Client: My target is a PadR family transcriptional regulator from Streptomyces. The site mixes leucine-rich helical surfaces with acidic and basic side chains, so a binder has to cover nonpolar patches while accommodating the charges around them.

The target sequence is: MAAEGLRGRKEYALTGGGLAELRHWLTATEPQRTVRSDILLRVFFLGVLTPARGRAYLAGLAEMSEREHDELRRLTESIDWGDDSLSVHGRIALEYGLRFNAMRREWAEWAADQIE

The starting minibinder is: SKELKELYEELKNKLPGFEEFAESIKATKGKLEIAYIAAKYIREYVDSQQDVVKVIAFILLLRS

Folding the sequences together gives this model.
């Protein structure tokens, strides 16, 4: 069976209609402005746990954030960066990931210190 | 590379249709076409920001 209808097959043929749809999506729609944070909701309710367990939860989040940051750093160091559009926009996306995980680690460490 | 292989296995195990997506990217020479394929895949099948970043990293490693 040809993979027609599978999510990858029609993507091989960049059509005028496909490109037009992508451009329309980028310019005529907005990124989702608000998303509920599962992490912040959980943090709000950490008080139902002992202080030690609350701190451990946040320490675990900091550790996970550090691991994700270090993985992205290694990936960034392994990429052969060019100056083409793919490299430029790809670097911007990876930098977002690096900064997000660094912030989350720093916040989680600070937050753990606030519990008792 | 080791990083590419490890990232491939992680994403294949996590994301629907990743193996087919990866073959599509590998077979595509034009950078605009690569961006188009990536946008379609990510928009439909990738739900977390961290996985978006990792898919992008995979594309860049694959094309290195």
């Amino acid at each position: 069976m040809a993979a027609e209808g599978l999510r990858g097959r029609k993507e091989y043929a960049l059509t005028g209609g496909g490109l037009a749809e992508l451009r329309h999506w980028l310019t005529a729609t907005e990124p989702q402005r608000t998303v509920r944070s599962d992490i912040l909701l959980r943090v709000f309710f950490l008080g139902v746990l002992t202080p030690a367990r609350g701190r451990a939860y946040l320490a675990g989040l900091a550790e996970m954030s550090e691991r994700e940051h270090d993985e992205l750093r290694r990936l960034t160091e392994s990429i052969d960066w060019g100056d083409d559009s793919l490299s430029v926009h790809g670097r911007i996306a990876l930098e977002y990931g690096l900064r997000f995980n660094a912030m989350r680690r720093e916040w989680a460490e600070w937050a753990a210190d606030q519990i008792e | 590379s080791k990083e590419l292989k490890e990232l491939y296995e992680e994403l294949k195990n996590k994301l629907p249709g990743f193996e087919e997506f990866a073959e599509s990217i590998k077979a595509t020479k034009g950078k605009l076409e690569i961006a188009y394929i990536a946008a379609k895949y990510i928009r439909e099948y990738v739900d977390s920001q961290q996985d978006v970043v990792k898919v992008i990293a995979f594309i860049l490693l694959l094309r290195s």

Consultant: This 64-residue binder meets the site mainly through its third and fourth helices. Every structure here is computed, and every binding outcome is inferred from those structures, with nothing measured.

Client: What happens on changing binder glutamine 49 to methionine?

Consultant: The modelled interface improves, and this variant becomes the running best. In helix 4, Gln49 hydrogen-bonds to target Tyr96. Methionine gives up that bond and lies against target Tyr96, Gly97 and Phe100, a plausible setting for a flexible nonpolar chain. Binder Gln50 also gains contacts with target Glu68 and Leu72 while others are lost, so the cause may not be local.

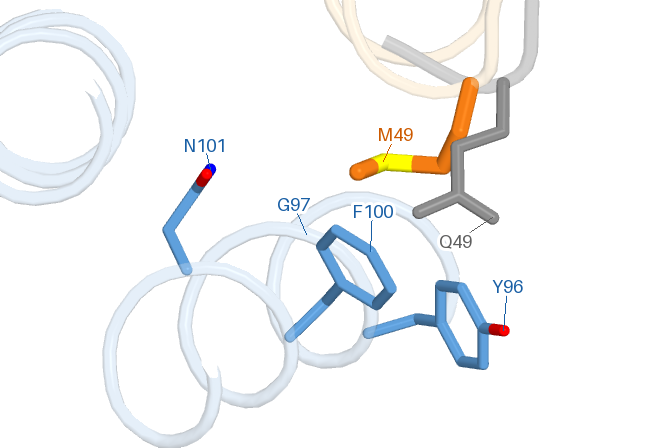
Glutamine 49 to methionine, with the old side chain gray, the new one orange, and target Tyr96, Gly97, Phe100 and Asn101 blue. Only one of the repeated predictions is pictured each time, with dashes for its possible hydrogen bonds; the text goes by what most predictions agree on, which may be fewer bonds.

Client: And binder lysine 31 to glutamate, in helix 3?

Consultant: Computed binding goes up, and the replacement is kept. Lys31 forms a salt bridge with target Asp84. Glutamate puts a like charge there instead, but hydrogen-bonds to the backbone of target Ser85 and stays against Leu86. The backbone bond may outweigh the repulsion.

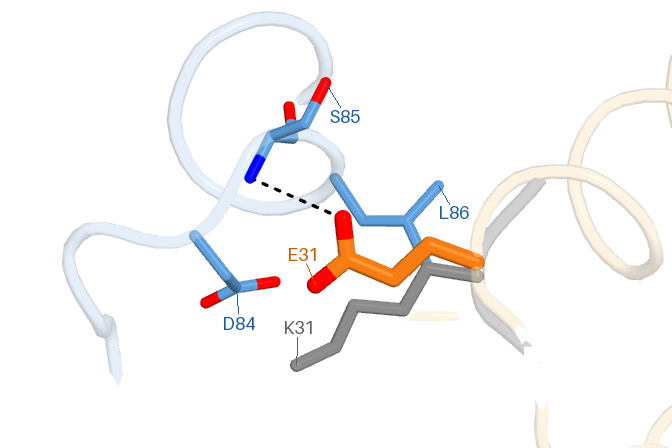
Lysine 31 to glutamate, beside target Asp84, Ser85 and Leu86.

Client: What about binder lysine 54 to isoleucine?

Consultant: This variant is predicted to bind more weakly, so lysine stays. From helix 4, Lys54 pairs with target Glu71, whereas isoleucine only grazes Glu71, Leu72 and Leu75. It seems to surrender a salt bridge for very little nonpolar contact.

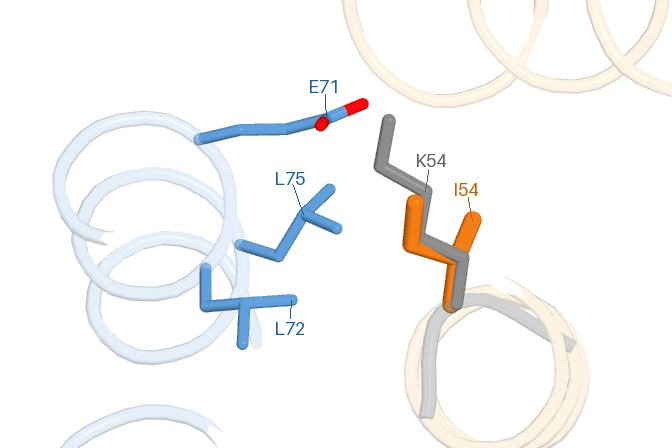
Lysine 54 to isoleucine, near target Glu71, Leu72 and Leu75.

Client: In the same binder helix, how does glutamine 50 to glutamate fare?

Consultant: It is computed to be unfavorable and is dropped. Gln50 hydrogen-bonds to target Asn101 and the Glu68 backbone, and rests against Leu72. Glutamate trades these for a salt bridge with target Arg104. An amide can donate hydrogen bonds and a carboxylate cannot, which probably matters here.

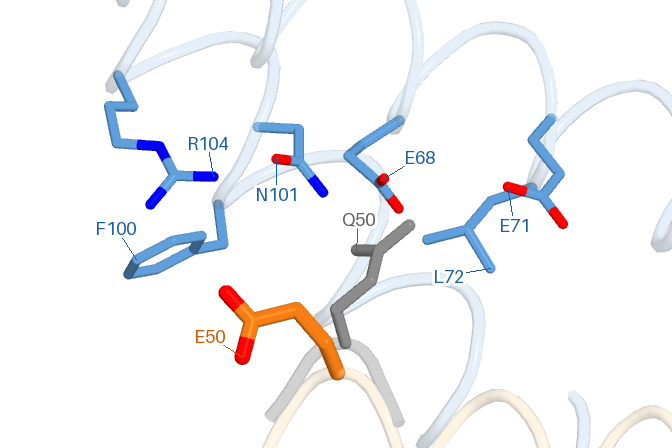
Glutamine 50 to glutamate, among target Glu68, Leu72, Asn101 and Arg104.

Client: Suppose the binder takes glutamate 3 to alanine together with alanine 39 to serine.

Consultant: Computed binding goes down, and the pair is set aside. In helix 1, Ala3 scarcely reaches target Ser78, which glutamate lies against. In helix 3, position 39 touches target Leu22 either way. Binder Gln50 also loses target Leu72 and its backbone bond to Glu68. Neither replacement can be blamed alone.

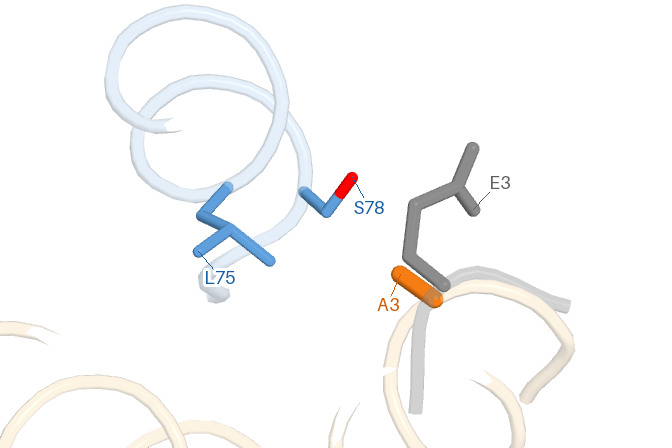
Glutamate 3 to alanine, near target Leu75 and Ser78.

Client: What does binder aspartate 47 to serine do?

Consultant: Predicted binding is about the same, so the running best stands. Neither side chain at this loop position holds a lasting contact with the target. A new hydrogen bond from binder Arg63 to target Ser87 brings no evident benefit.

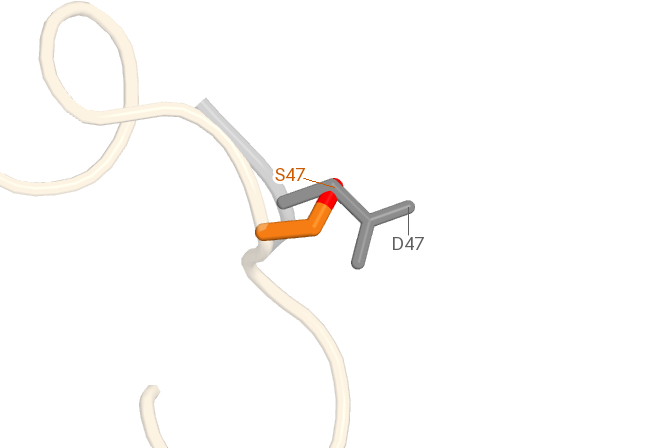
Aspartate 47 to serine, with no target residue close enough to draw.

Client: How about binder leucine 7 to valine with valine 53 to leucine?

Consultant: The variant is predicted to bind more tightly, and both are carried forward. Position 7, in helix 1, still meets target Leu75, and position 53, in helix 4, still meets Leu72, Ala93 and Leu94. Hydrogen bonds appear from binder Glu3 to target Ser78 and binder Gln50 to target Glu71. Leucine may fill its nonpolar patch better, but its contribution is not isolated.

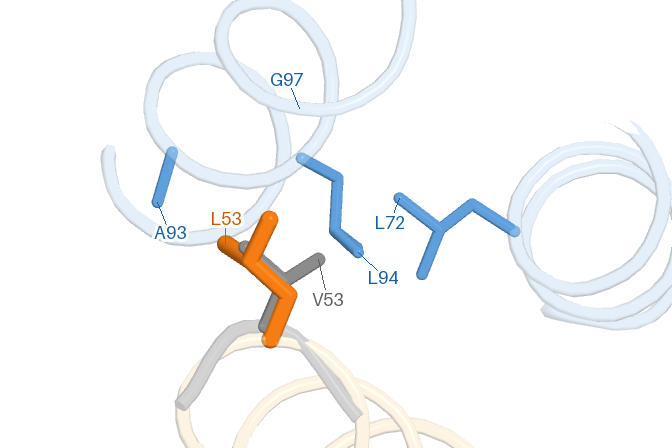
Valine 53 to leucine, against target Leu72, Ala93, Leu94 and Gly97.

Client: And binder isoleucine 34 to valine with leucine 53 to methionine?

Consultant: The modelled interface deteriorates, so neither is kept. Val34, in helix 3, retains target Leu86, and Met53 adds target Gly97 to leucine's partners. However, binder Glu3 loses its hydrogen bond to target Ser78, and binder Arg63 its salt bridge to target Asp84. Either change of shape might shift how the binder sits.

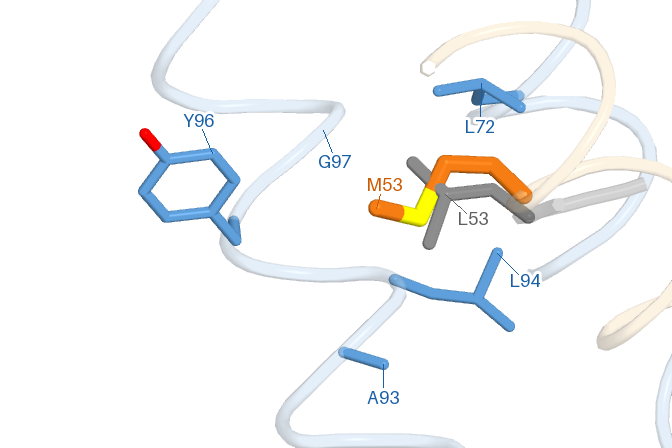
Leucine 53 to methionine, among target Leu72, Ala93, Leu94 and Gly97.

Client: What follows from binder glutamate 20 to lysine?

Consultant: Computed binding hardly moves, and glutamate stays. This helix 2 position has no persistent target partner with either charge, which probably explains the indifference.

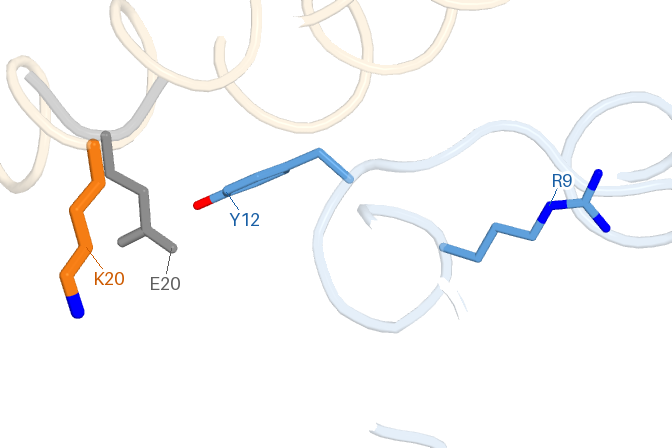
Glutamate 20 to lysine, with target Arg9 and Tyr12.

Client: What if binder helix 3 takes alanine 39 to serine and lysine 40 to tyrosine?

Consultant: The pair is computed to be favorable and joins the running best. Ser39 keeps alanine's contact with target Leu22. Lys40 only brushes target Glu11, whereas tyrosine lies along Arg9, Tyr12 and Ala13. Nearby binder residues gain target Leu6 and Leu19 and release Leu14. Fuller contact, or removing a positive charge near target Arg9, could help, though the replacements are not separated.

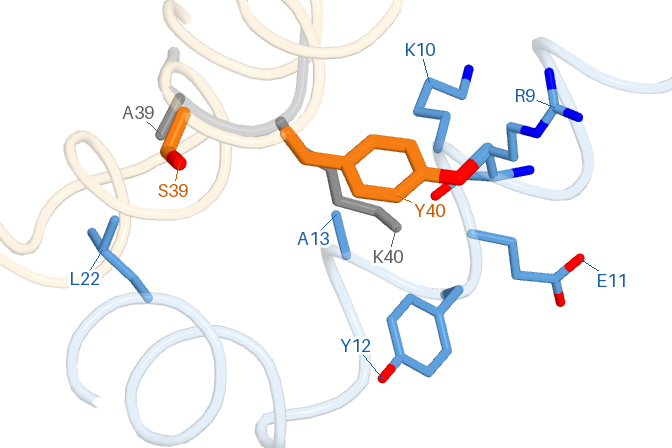
Lysine 40 to tyrosine and alanine 39 to serine, with target Arg9, Tyr12, Ala13 and Leu22.

Client: Then binder tyrosine 40 to phenylalanine?

Consultant: The modelled interface holds level, and tyrosine remains. Phenylalanine keeps target Arg9, Tyr12 and Ala13 and adds Gly18, suggesting that the hydroxyl contributes little.

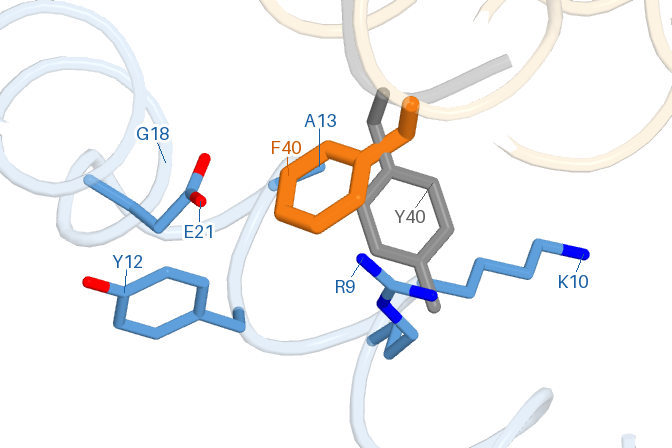
Tyrosine 40 to phenylalanine, beside target Arg9, Tyr12, Ala13 and Gly18.

Client: What about taking binder methionine 49 to glutamine again?

Consultant: Predicted binding is essentially unchanged, so methionine stays. Glutamine now lies against target Tyr96 and Phe100, just as methionine does. The earlier advantage apparently depends on the rest of the binder, so this position need not be strictly nonpolar.

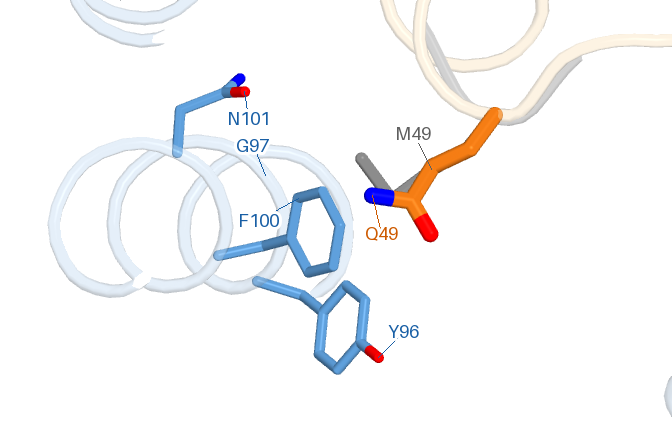
Methionine 49 to glutamine, beside target Tyr96 and Phe100.

Client: How does binder alanine 35 to methionine do?

Consultant: It is computed to be neutral and is not adopted. In helix 3, alanine just skims target Leu22, while methionine reaches Ser85 and Leu86. The added contact gives no gain, for reasons the contacts leave open.

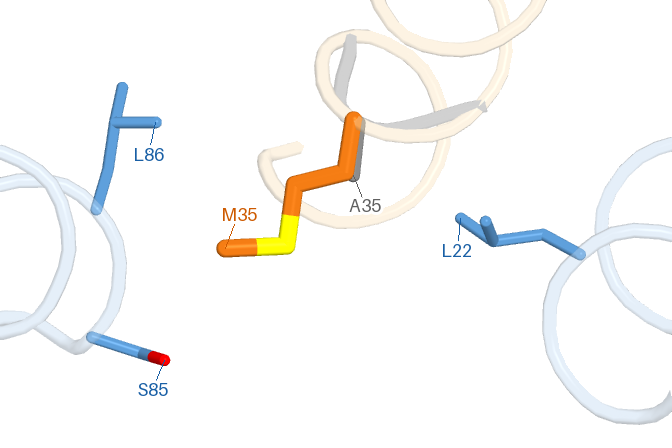
Alanine 35 to methionine, with target Leu22, Ser85 and Leu86.

Client: And binder isoleucine 56 to serine?

Consultant: Computed binding goes down, so isoleucine is retained. From helix 4 it lightly touches target Gly90, Ala93 and Leu94, and serine makes no lasting contact. Isoleucine may shield this nonpolar surface or support the binder's own fold, jobs that a small polar residue does poorly.

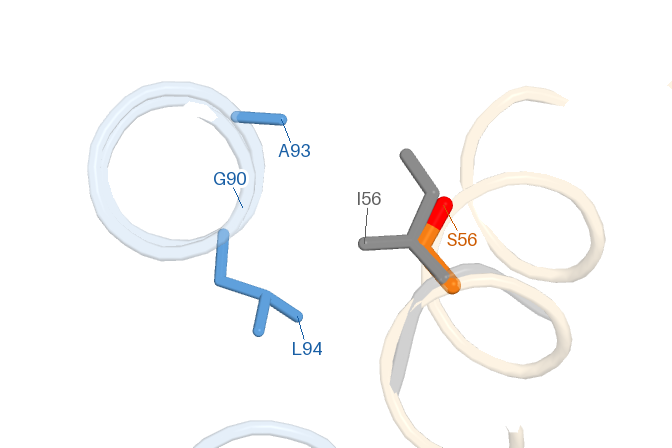
Isoleucine 56 to serine, facing target Gly90, Ala93 and Leu94.

Client: What comes of binder tyrosine 36 to tryptophan?

Consultant: The variant is predicted to bind about equally, and tyrosine stays. In helix 3, Tyr36 covers target Ala13, Gly18, Leu19 and Leu22. Tryptophan keeps all but Ala13, so the larger ring seems to find nothing extra.

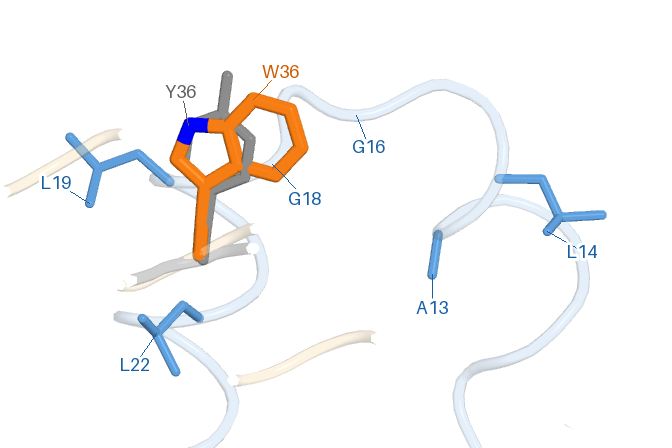
Tyrosine 36 to tryptophan, near target Ala13, Gly18, Leu19 and Leu22.

Client: And binder glutamate 44 to arginine, combined with leucine 60 to alanine?

Consultant: Computed binding stays roughly level, and neither is adopted. In helix 3, Arg44 loses glutamate's salt bridge to target Arg9. In helix 4, Ala60 keeps target Ile79 and Trp81 but loses Leu86 and Gly90, although binder Ile56 picks up the latter. The contacts do not explain why these losses cost so little.

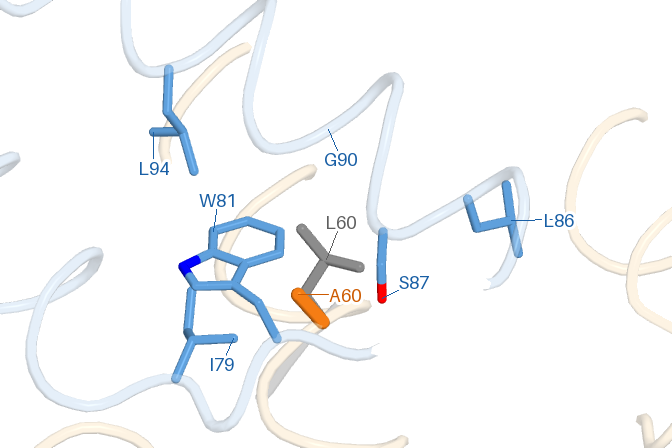
Leucine 60 to alanine, among target Ile79, Trp81, Leu86 and Gly90.

Client: What about binder isoleucine 34 to aspartate with tyrosine 36 to phenylalanine?

Consultant: Together they are computed to be unfavorable, leaving the running best as it is. Asp34 loses isoleucine's contact with target Leu86, and Phe36 loses target Leu19 while keeping tyrosine's other partners. A carboxylate is a poor match for leucine and is the likelier cause, but either replacement may contribute.

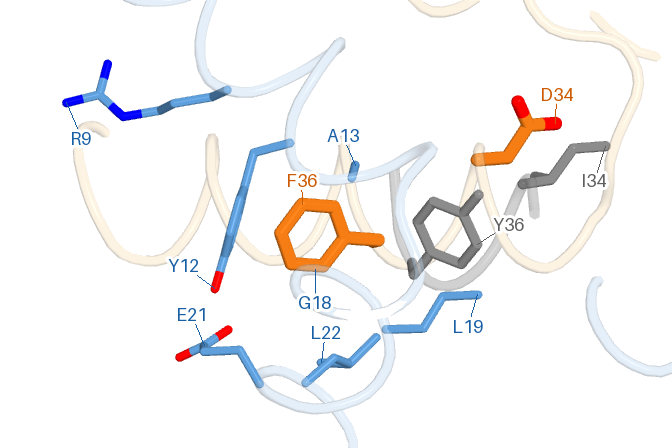
Tyrosine 36 to phenylalanine and isoleucine 34 to aspartate, with target Ala13, Gly18, Leu19 and Leu22.

Client: How does binder tyrosine 40 to aspartate compare?

Consultant: The modelled interface is about as good, and tyrosine is retained. Aspartate leaves target Arg9, Tyr12 and Ala13 for Leu14 and Thr15, hydrogen-bonding to that threonine's backbone and side chain. A ring therefore seems optional, with polar bonds able to substitute.

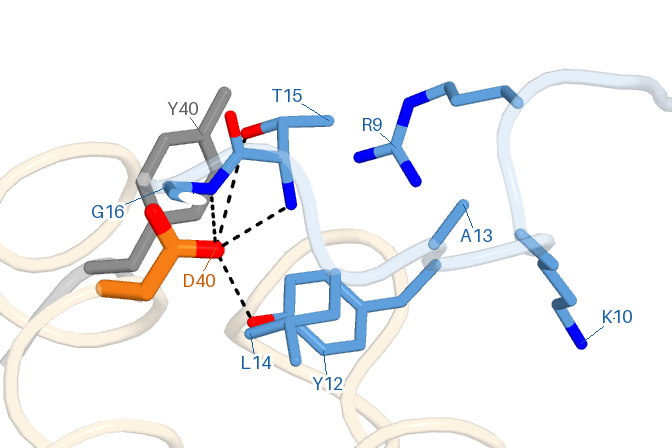
Tyrosine 40 to aspartate, near target Arg9, Tyr12, Leu14 and Thr15.

Client: And binder alanine 57 to methionine with serine 64 to valine?

Consultant: This variant is predicted to bind far more weakly and is discarded. In helix 4, Ala57 sits against target Leu75 and Leu94, and methionine extends to Thr76 and Ile79 as well. At the binder's end, valine touches target Ile79 but loses serine's hydrogen bond to the Asp80 backbone. Binder Gln50 also loses target Glu68, hinting that methionine wedges the helices apart, though the two effects cannot be separated.

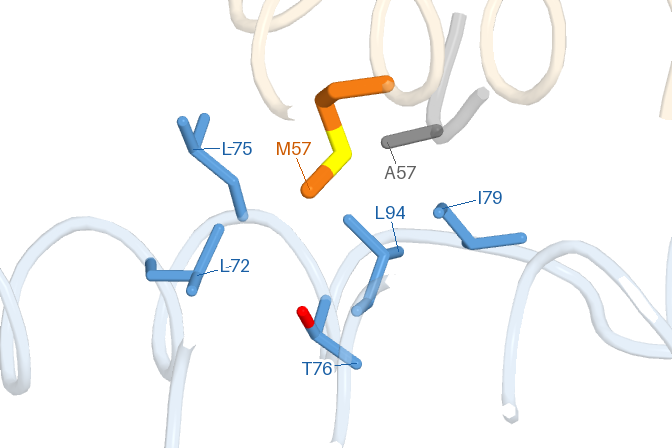
Alanine 57 to methionine, among target Leu75, Thr76, Ile79 and Leu94.

Client: Which design is best overall?

Consultant: It carries leucine 7 to valine, lysine 31 to glutamate, alanine 39 to serine, lysine 40 to tyrosine, glutamine 49 to methionine and valine 53 to leucine. It is predicted to bind far more tightly than the start, with a confidently modelled interface.

Its sequence is: SKELKEVYEELKNKLPGFEEFAESIKATKGELEIAYIASYYIREYVDSMQDVLKVIAFILLLRS

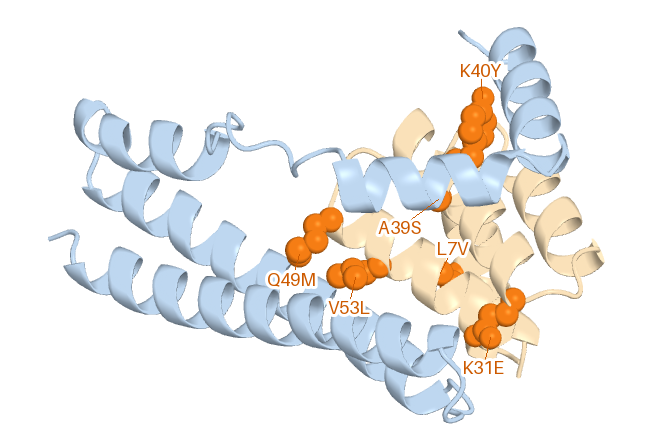
The whole final complex, with the target pale blue, the binder pale orange and side chains that differ from the start as orange spheres.

Client: So what does this target want from a binder?

Consultant: The predictions favor a nonpolar face on binder helix 4, with Leu53, Ile56 and probably a small residue at 57 facing the patch around target Leu72, Leu75 and Leu94. At its edge they favor an amide at binder position 50, lysine at 54 for target Glu71, and possibly a hydrogen-bonding serine at 64.

On binder helix 3, they favor glutamate at 31 for the target Ser85 backbone, probably isoleucine at 34 for target Leu86, and an aromatic ring at 36 over target Gly18 and Leu22. Binder position 40 accepts tyrosine, phenylalanine or aspartate, and 49, in helix 4, ultimately accepts methionine or glutamine.

The binder changes to avoid are a carboxylate at 50, loss of the charge at 54 and a small polar residue at 56. Paired replacements also warn against aspartate at 34 and especially against bulk at 57 combined with valine at 64.